# A helical minibinder for a ParB/Sulfiredoxin domain-containing protein

We begin with a helical binder of 63 residues, which lays its second and third helices against the target, a ParB/Sulfiredoxin domain-containing protein. Every structure and outcome here is computed, with binding effects predicted by evaluating modelled interfaces rather than measured.

Target sequence: MKEIHLSADQIITLSDYPPHHEQCLKIYFRIFQNGRGRIVPPVPVIHISTGIPFTKAHGKRAEKYNGLLTAFLESHPRAQYFLLDGTHRTTAAALTHNKVPVLLFKVDKDIKEARKLVEQGELFSLTAGGNSIKEAIKTLEKHFLKAMSFQTVIEKTERMVSEKVLPPYMTNFYNQK

Starting binder: MQEKLEKLFEKAMEATSPEELKKYAKRVLSLYEEYPDELDFDRAEEMIEMIQKHYEKLEEEEQ

Predicted starting complex, target first:
């Protein structure tokens, strides 16, 4: 399982807003600001070719959801990776104009290996997605059906900056670059 | 939980290669993500600064 690096506009992030733990965000911000994130644990992602969290449910809400997802992907051709976890790390990378270190899940074996590393203390907690790609995609579907919205890491970060929900030292740094 | 964190920090500072240091640094960061209410964040900033400086030193020595 290899670590790769993605730009903040390539990653479709989770809907939580703003990040609920400022201290964790500050730690990652400092690491990216001073060291380009080389010691940061990578965040788990799934590429759209592995699966897209469309719903098979029936009704107007399901049709609206699938329509929103389709429209989002069409308007964001670079956004091809769904984030499973790690919203603080992705926000910190975006705030500091760094690429995000990611673990790409392609097959069930990748998830099983990642959970083994968590159990050994060599990776952060991986709470989303169960033990298979299918379960991970279902978890994303449930999450986004509740949210009914999609955004990239960079869009969410720019929203945080413009709405002034971050400490000034972070937004000042972001705006100087 | 703080005792486990301090032992991981010691291993990171004893690392002799960038890869070994990254292994332990990732574990330190994982603990802060998992147990944010049980750990000392003032100490965290100090640890991370020292780890990053050590990492840069090890990379220079490897080149």
């Amino acid at each position: 399982m290899k670590e790769i690096h993605l730009s903040a506009d390539q990653i479709i992030t989770l809907s939580d807003y703003p990040p609920h733990h400022e201290q964790c965000l500050k730690i990652y911000f400092r690491i990216f600001q001073n060291g380009r994130g080389r010691i940061v644990p990578p965040v788990p992602v799934i590429h759209i070719s592995t699966g897209i969290p469309f719903t098979k449910a029936h009704g107007k809400r399901a049709e609206k959801y699938n329509g929103l997802l389709t429209a989002f992907l069409e308007s964001h051709p670079r956004a091809q990776y769904f984030l499973l976890d790690g919203t603080h790390r992705t926000t910190a990378a975006a705030l500091t104009h760094n690429k995000v270190p990611v673990l790409l899940f392609k097959v069930d074996k990748d998830i099983k290996e990642a959970r083994k590393l968590v159990e050994q203390g060599e990776l952060f907690s991986l709470t989303a997605g169960g033990n298979s790609i299918k379960e991970a995609i279902k978890t994303l579907e449930k999450h986004f059906l509740k949210a009914m919205s999609f955004q990239t890491v960079i869009e969410k970060t720019e929203r945080m900056v413009s709405e002034k929900v971050l400490p000034p030292y972070m937004t000042n740094f972001y705006n100087q670059k | 939980m703080q005792e486990k964190l301090e032992k991981l920090f010691e291993k990171a500072m004893e690392a002799t290669s960038p890869e070994e240091l990254k292994k332990y640094a990732k574990r330190v960061l994982s603990l802060y993500e998992e147990y944010p209410d049980e750990l000392d964040f003032d100490r965290a900033e100090e640890m991370i600064e020292m780890i990053q400086k050590h990492y840069e030193k090890l990379e220079e020595e490897e080149q």

The binder's helix 2 covers a hydrophobic patch formed by the target's Y28, I31, I39 and P41, and reaches the loop around target F124. Helix 3 runs along a target helix bearing K26, I27 and I31, and ends near target R38. We compare each mutant with the reference, meaning the best design so far.

## The two contact helices

Our first mutant, A25V/E45K/E56S, is strongly disfavored by the calculation, and the model cannot place it reliably on the target. In the reference, binder A25 rests on target I39, binder E45 forms a salt bridge with target K26, and binder E56 only grazes target N34. A lysine at 45 would turn attraction into repulsion, a plausible cause, though we cannot separate it from the other replacements.

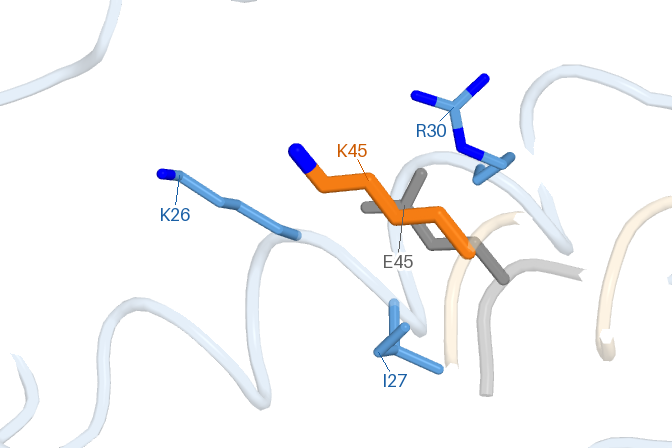
E45K beside target K26, I27 and R30, with the old side chain in gray, the new one in orange and target residues in blue. In every panel, a dashed line is a polar contact in that particular model; the discussion ignores those that don't recur across predictions.

L29A, made alone, is disfavored. Binder L29 sits on helix 2 among target Y28, I31, I39 and P41, and with alanine no dependable pose emerges. A methyl group is probably too small to fill that space.

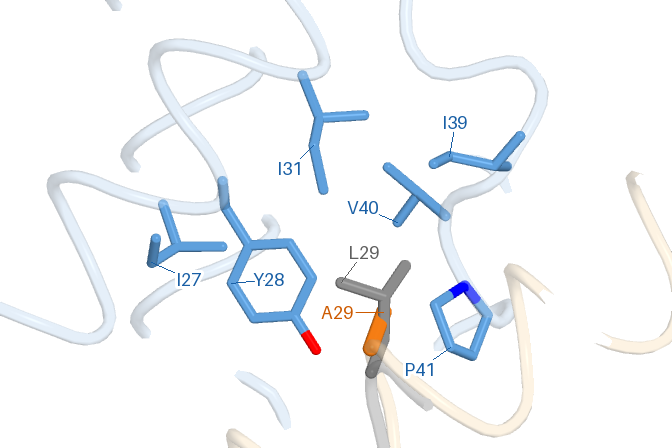
L29A among target Y28, I31, I39 and P41.

At the far end of helix 3, the calculation disfavors Y55Q/E59K, again leaving the binding mode uncertain. Both original residues engage target R38, the tyrosine by packing and the glutamate through a salt bridge. Removing the ring and putting a positive charge near the arginine could each contribute.

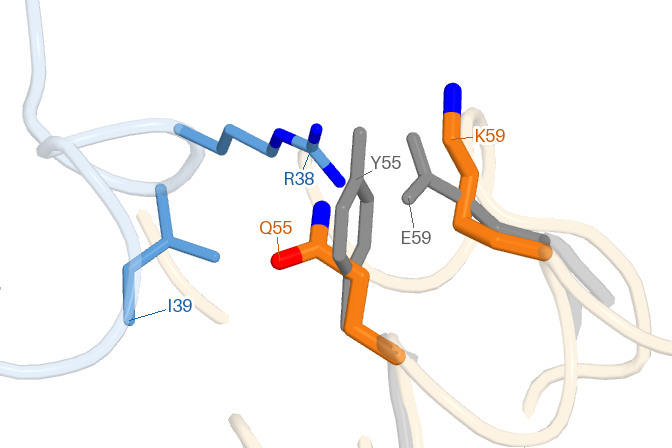
Y55Q and E59K near target R38 and I39.

Back on helix 2, K22L/L29G is disfavored and yields no trustworthy complex. Binder K22 only brushes target R38 and I39, while glycine strips the whole side chain from position 29 and tends to weaken helices. The alanine result makes glycine the likelier cause.

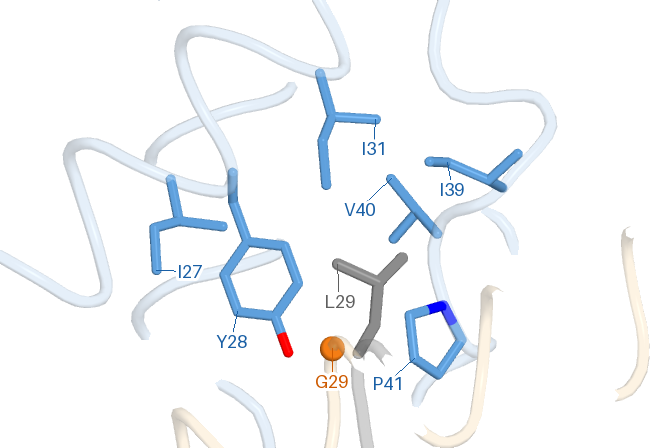
L29G facing target Y28, I31, I39 and P41.

With L29V, the calculation shows no real preference, so we keep leucine. Valine still touches target Y28, I31 and P41. It gives up target I39, which binder K26 now contacts. A smaller branched side chain apparently covers enough of this patch.

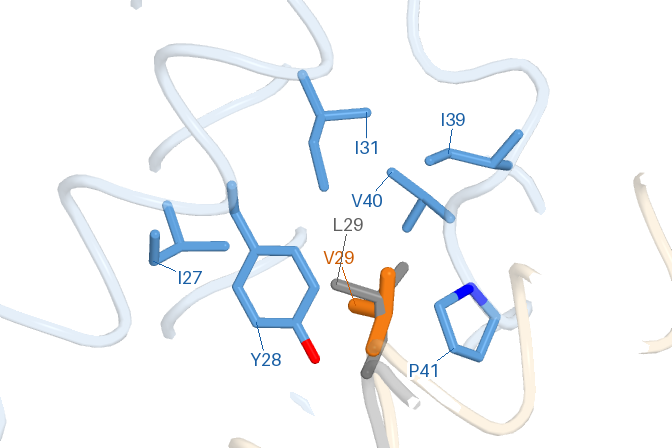
L29V against target Y28, I31, I39 and P41.

## Around the edges of the hydrophobic patch

E34Q is favored by the calculation and becomes the reference. At the end of helix 2, the glutamate packs against target S125, whereas the glutamine has no persistent partner. The salt bridge from binder K26 to target E3 also disappears. These contacts do not explain the gain, although shedding a charge at the rim might make it cheaper to displace water.

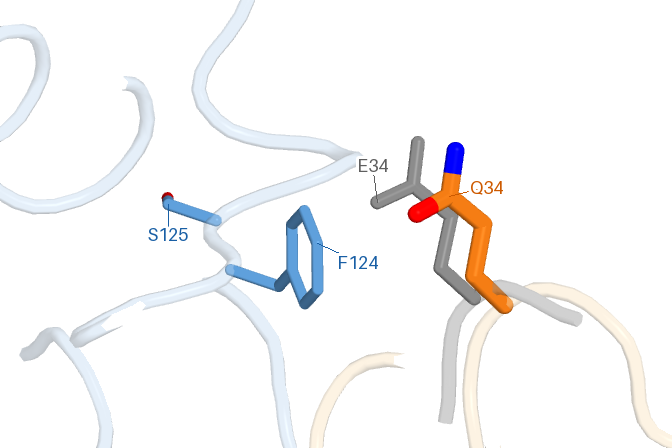
E34Q near target F124 and S125.

Built on that reference, S17T/Q52M is disfavored. Binder position 17 lies in a loop and stays clear of the target with either residue. On helix 3, methionine keeps the glutamine's contact with target I31 and adds target R36, while binder A44 loses target I27. Binder K26 and R27 gain packing too, so the contacts offer no clear reason for the decline.

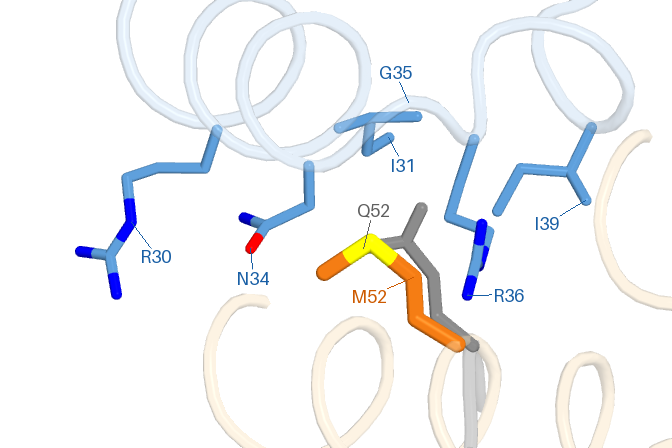
Q52M near target I31, N34, G35 and R36.

The calculation also disfavors R27K/Y35N/Q52M. Methionine again touches target I31 and R36, and binder loop position 35 has no lasting contact before or after. Lysine at 27 packs on target G121 and E122, but the backbone hydrogen bond to G121 is gone. Q52M is common to both mutants, which suggests a cost to losing the polar amide without establishing one.

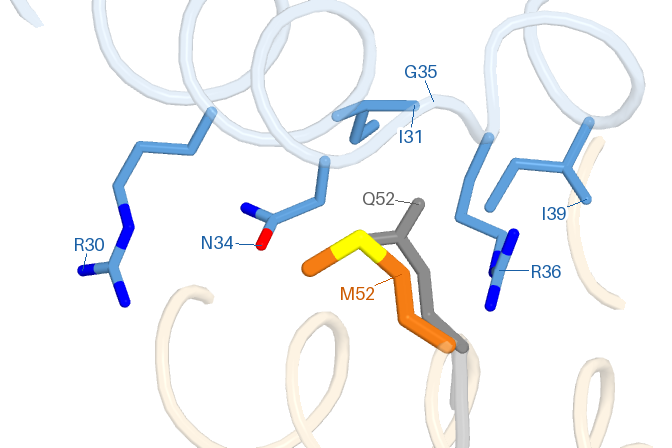
Q52M with target R30, I31, R36 and I39.

## Along helix 2 and across to helix 3

L29I/L31F/E33Y comes out disfavored. Isoleucine retains the leucine's hydrophobic partners and adds target P41, and binder position 31 remains out of contact. Tyrosine at 33 packs on target C24 and F124 but abandons the glutamate's hydrogen bond to target Y28. That loss may matter, though the new phenylalanine could also disturb the binder's own packing.

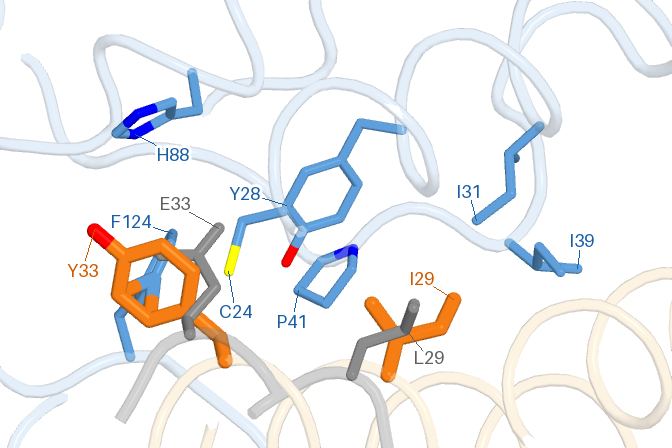
L29I and E33Y among target C24, Y28, I31, P41 and F124.

K26R is neither favored nor disfavored, and the lysine stays. Arginine preserves the packing on target P41, touches target E122, forms a salt bridge with target E3 and hydrogen-bonds to the backbone of target V40. Meanwhile binder F41 loses target C24 and binder A44 loses target I27. Extra polar contacts need not improve predicted binding, perhaps because water satisfies those groups about as well.

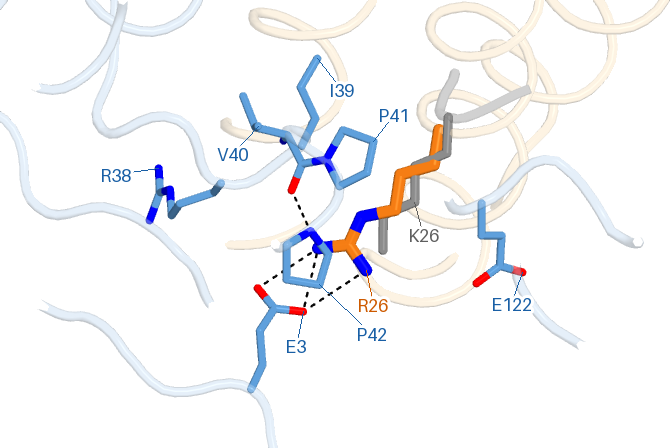
K26R near target E3, V40, P41 and E122.

The calculation heavily disfavors K22P/A25L/E33Y, and finds no convincing placement for it. Proline may distort helix 2 where the lysine hardly meets the target, leucine may crowd target I39 where alanine fits, and tyrosine displaces the glutamate bonded to target Y28. Any of these could be responsible.

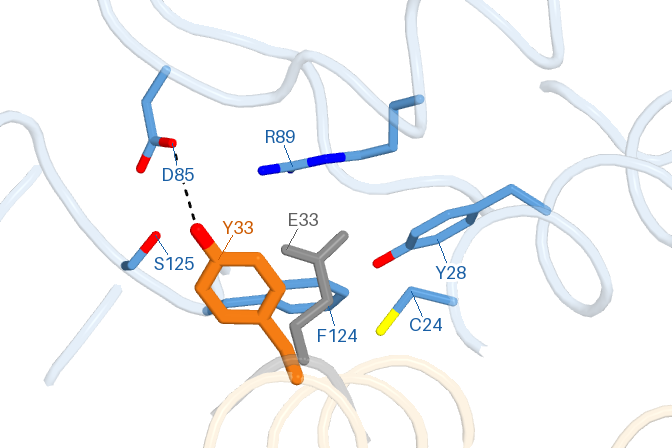
E33Y near target Y28, R89 and F124.

On helix 3, the single replacement A44Q is disfavored. Both side chains touch target I27, and the neighbors shift: binder Y32 gains target C24 as binder F41 loses it, and binder E45 reaches I27. A longer, polar side chain probably fits poorly against this hydrophobic residue.

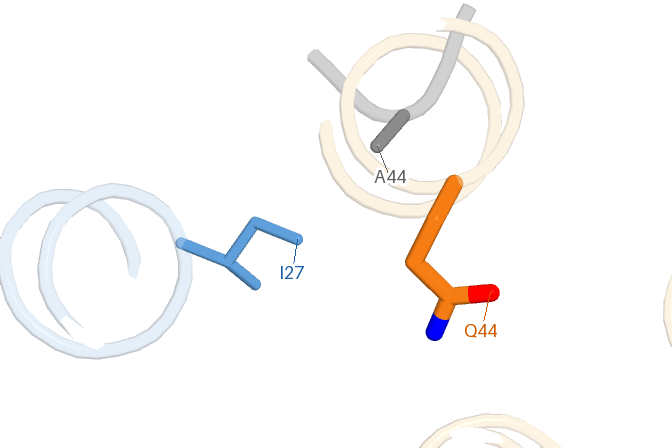
A44Q against target I27.

K23M/R27H/E33R is disfavored by a wide margin. Methionine packs on target E122, which the lysine only skims, and histidine hydrogen-bonds to the backbone of target Q120 as well as G121. Arginine at 33 gains a salt bridge to target D85 and hydrogen bonds to target S125. However, it loses the bond to target Y28 and brings positive charge close to target R89, which may outweigh those gains.

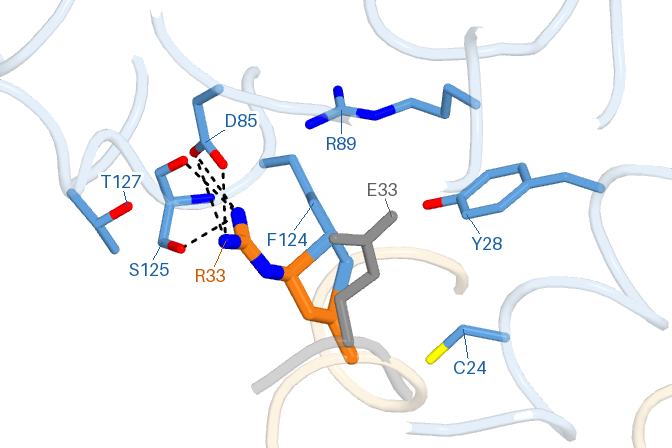
E33R among target Y28, D85, R89, F124 and S125.

## Facing the target's K26 to I31 helix

L29V/F41Y/I48A is disfavored by the calculation. Valine now touches only target Y28, tyrosine keeps target Q23 and I27 but loses C24, and alanine holds target I31 while losing I27. The salt bridge from binder E45 to target K26 goes too. Since L29V alone is neutral in the starting design, we suspect the other replacements, or the combined shrinking of two side chains that share target I31.

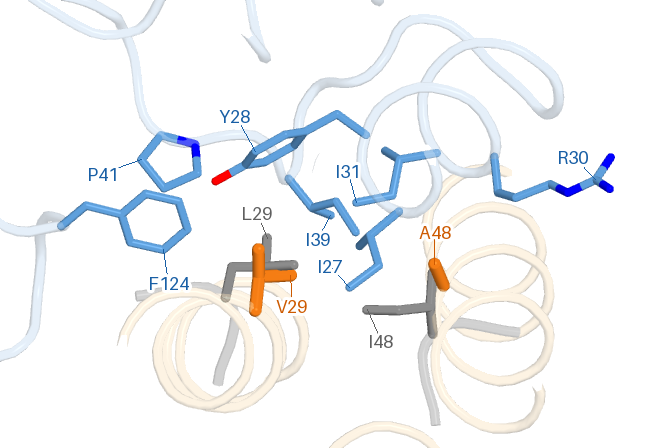
L29V and I48A around target I27, Y28 and I31.

E45M/I48V/Y55L, all on helix 3, is strongly favored and becomes the reference. Methionine trades the glutamate's salt bridges with target K26 and R30 for packing against K26, I27 and R30. Valine keeps target I31 but releases I27, and leucine keeps target R38 but releases I39. Binder K26 also regains its salt bridge with target E3.

Lysine and arginine have long hydrocarbon stems, so methionine may find a good nonpolar surface here while covering the isoleucine that valine leaves. Still, the gain belongs to the three replacements together.

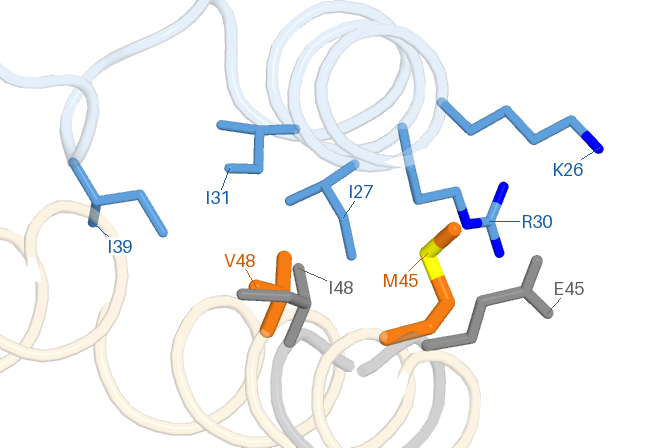
E45M and I48V along target K26, I27, R30 and I31.

The calculation favors P18S/E49D, and we carry both replacements forward. Binder position 18, at the start of helix 2, has no regular target contact as proline or serine. Aspartate at 49 keeps the glutamate's salt bridge with target R30. A shorter acid might pay less to hold still, or serine might adjust the helix, but the contacts leave the improvement unexplained.

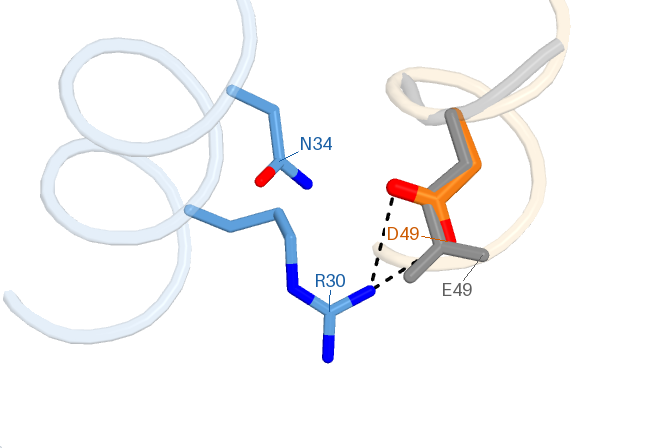
E49D near target R30 and N34.

## What this target asks of a binder

The best design carries P18S/E34Q/E45M/I48V/E49D/Y55L. It is strongly favored over the start, and its interface is predicted with confidence.

Final binder: MQEKLEKLFEKAMEATSSEELKKYAKRVLSLYEQYPDELDFDRAMEMVDMIQKHLEKLEEEEQ

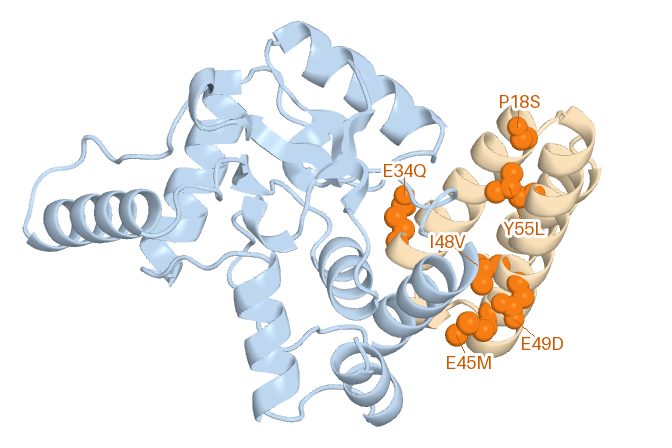
The whole final complex, with the target in pale blue, the binder in pale orange and side chains that differ from the start as orange spheres.

The predictions favor a hydrophobic center. Binder position 29 needs a branched nonpolar side chain against target Y28, I31, I39 and P41: leucine or valine serves, while alanine appears too small. Binder F41 covers target I27, and nearby position 44 prefers alanine to glutamine. Along helix 3, the favored combination is methionine at 45, valine at 48 and leucine at 55.

Around that center, the favored design places acids opposite the target's arginines, with binder E33 at R89, D49 at R30 and E59 at R38. Binder E33 also hydrogen-bonds to target Y28. Binder position 26 accepts lysine or arginine near target E3, and position 34 does better with glutamine than glutamate.

The predictions argue against positive charge at binder positions 33, 45 and 59, tyrosine at 33, methionine at 52, and proline or glycine within the contact stretch of helix 2, although each of these is tested only alongside other replacements.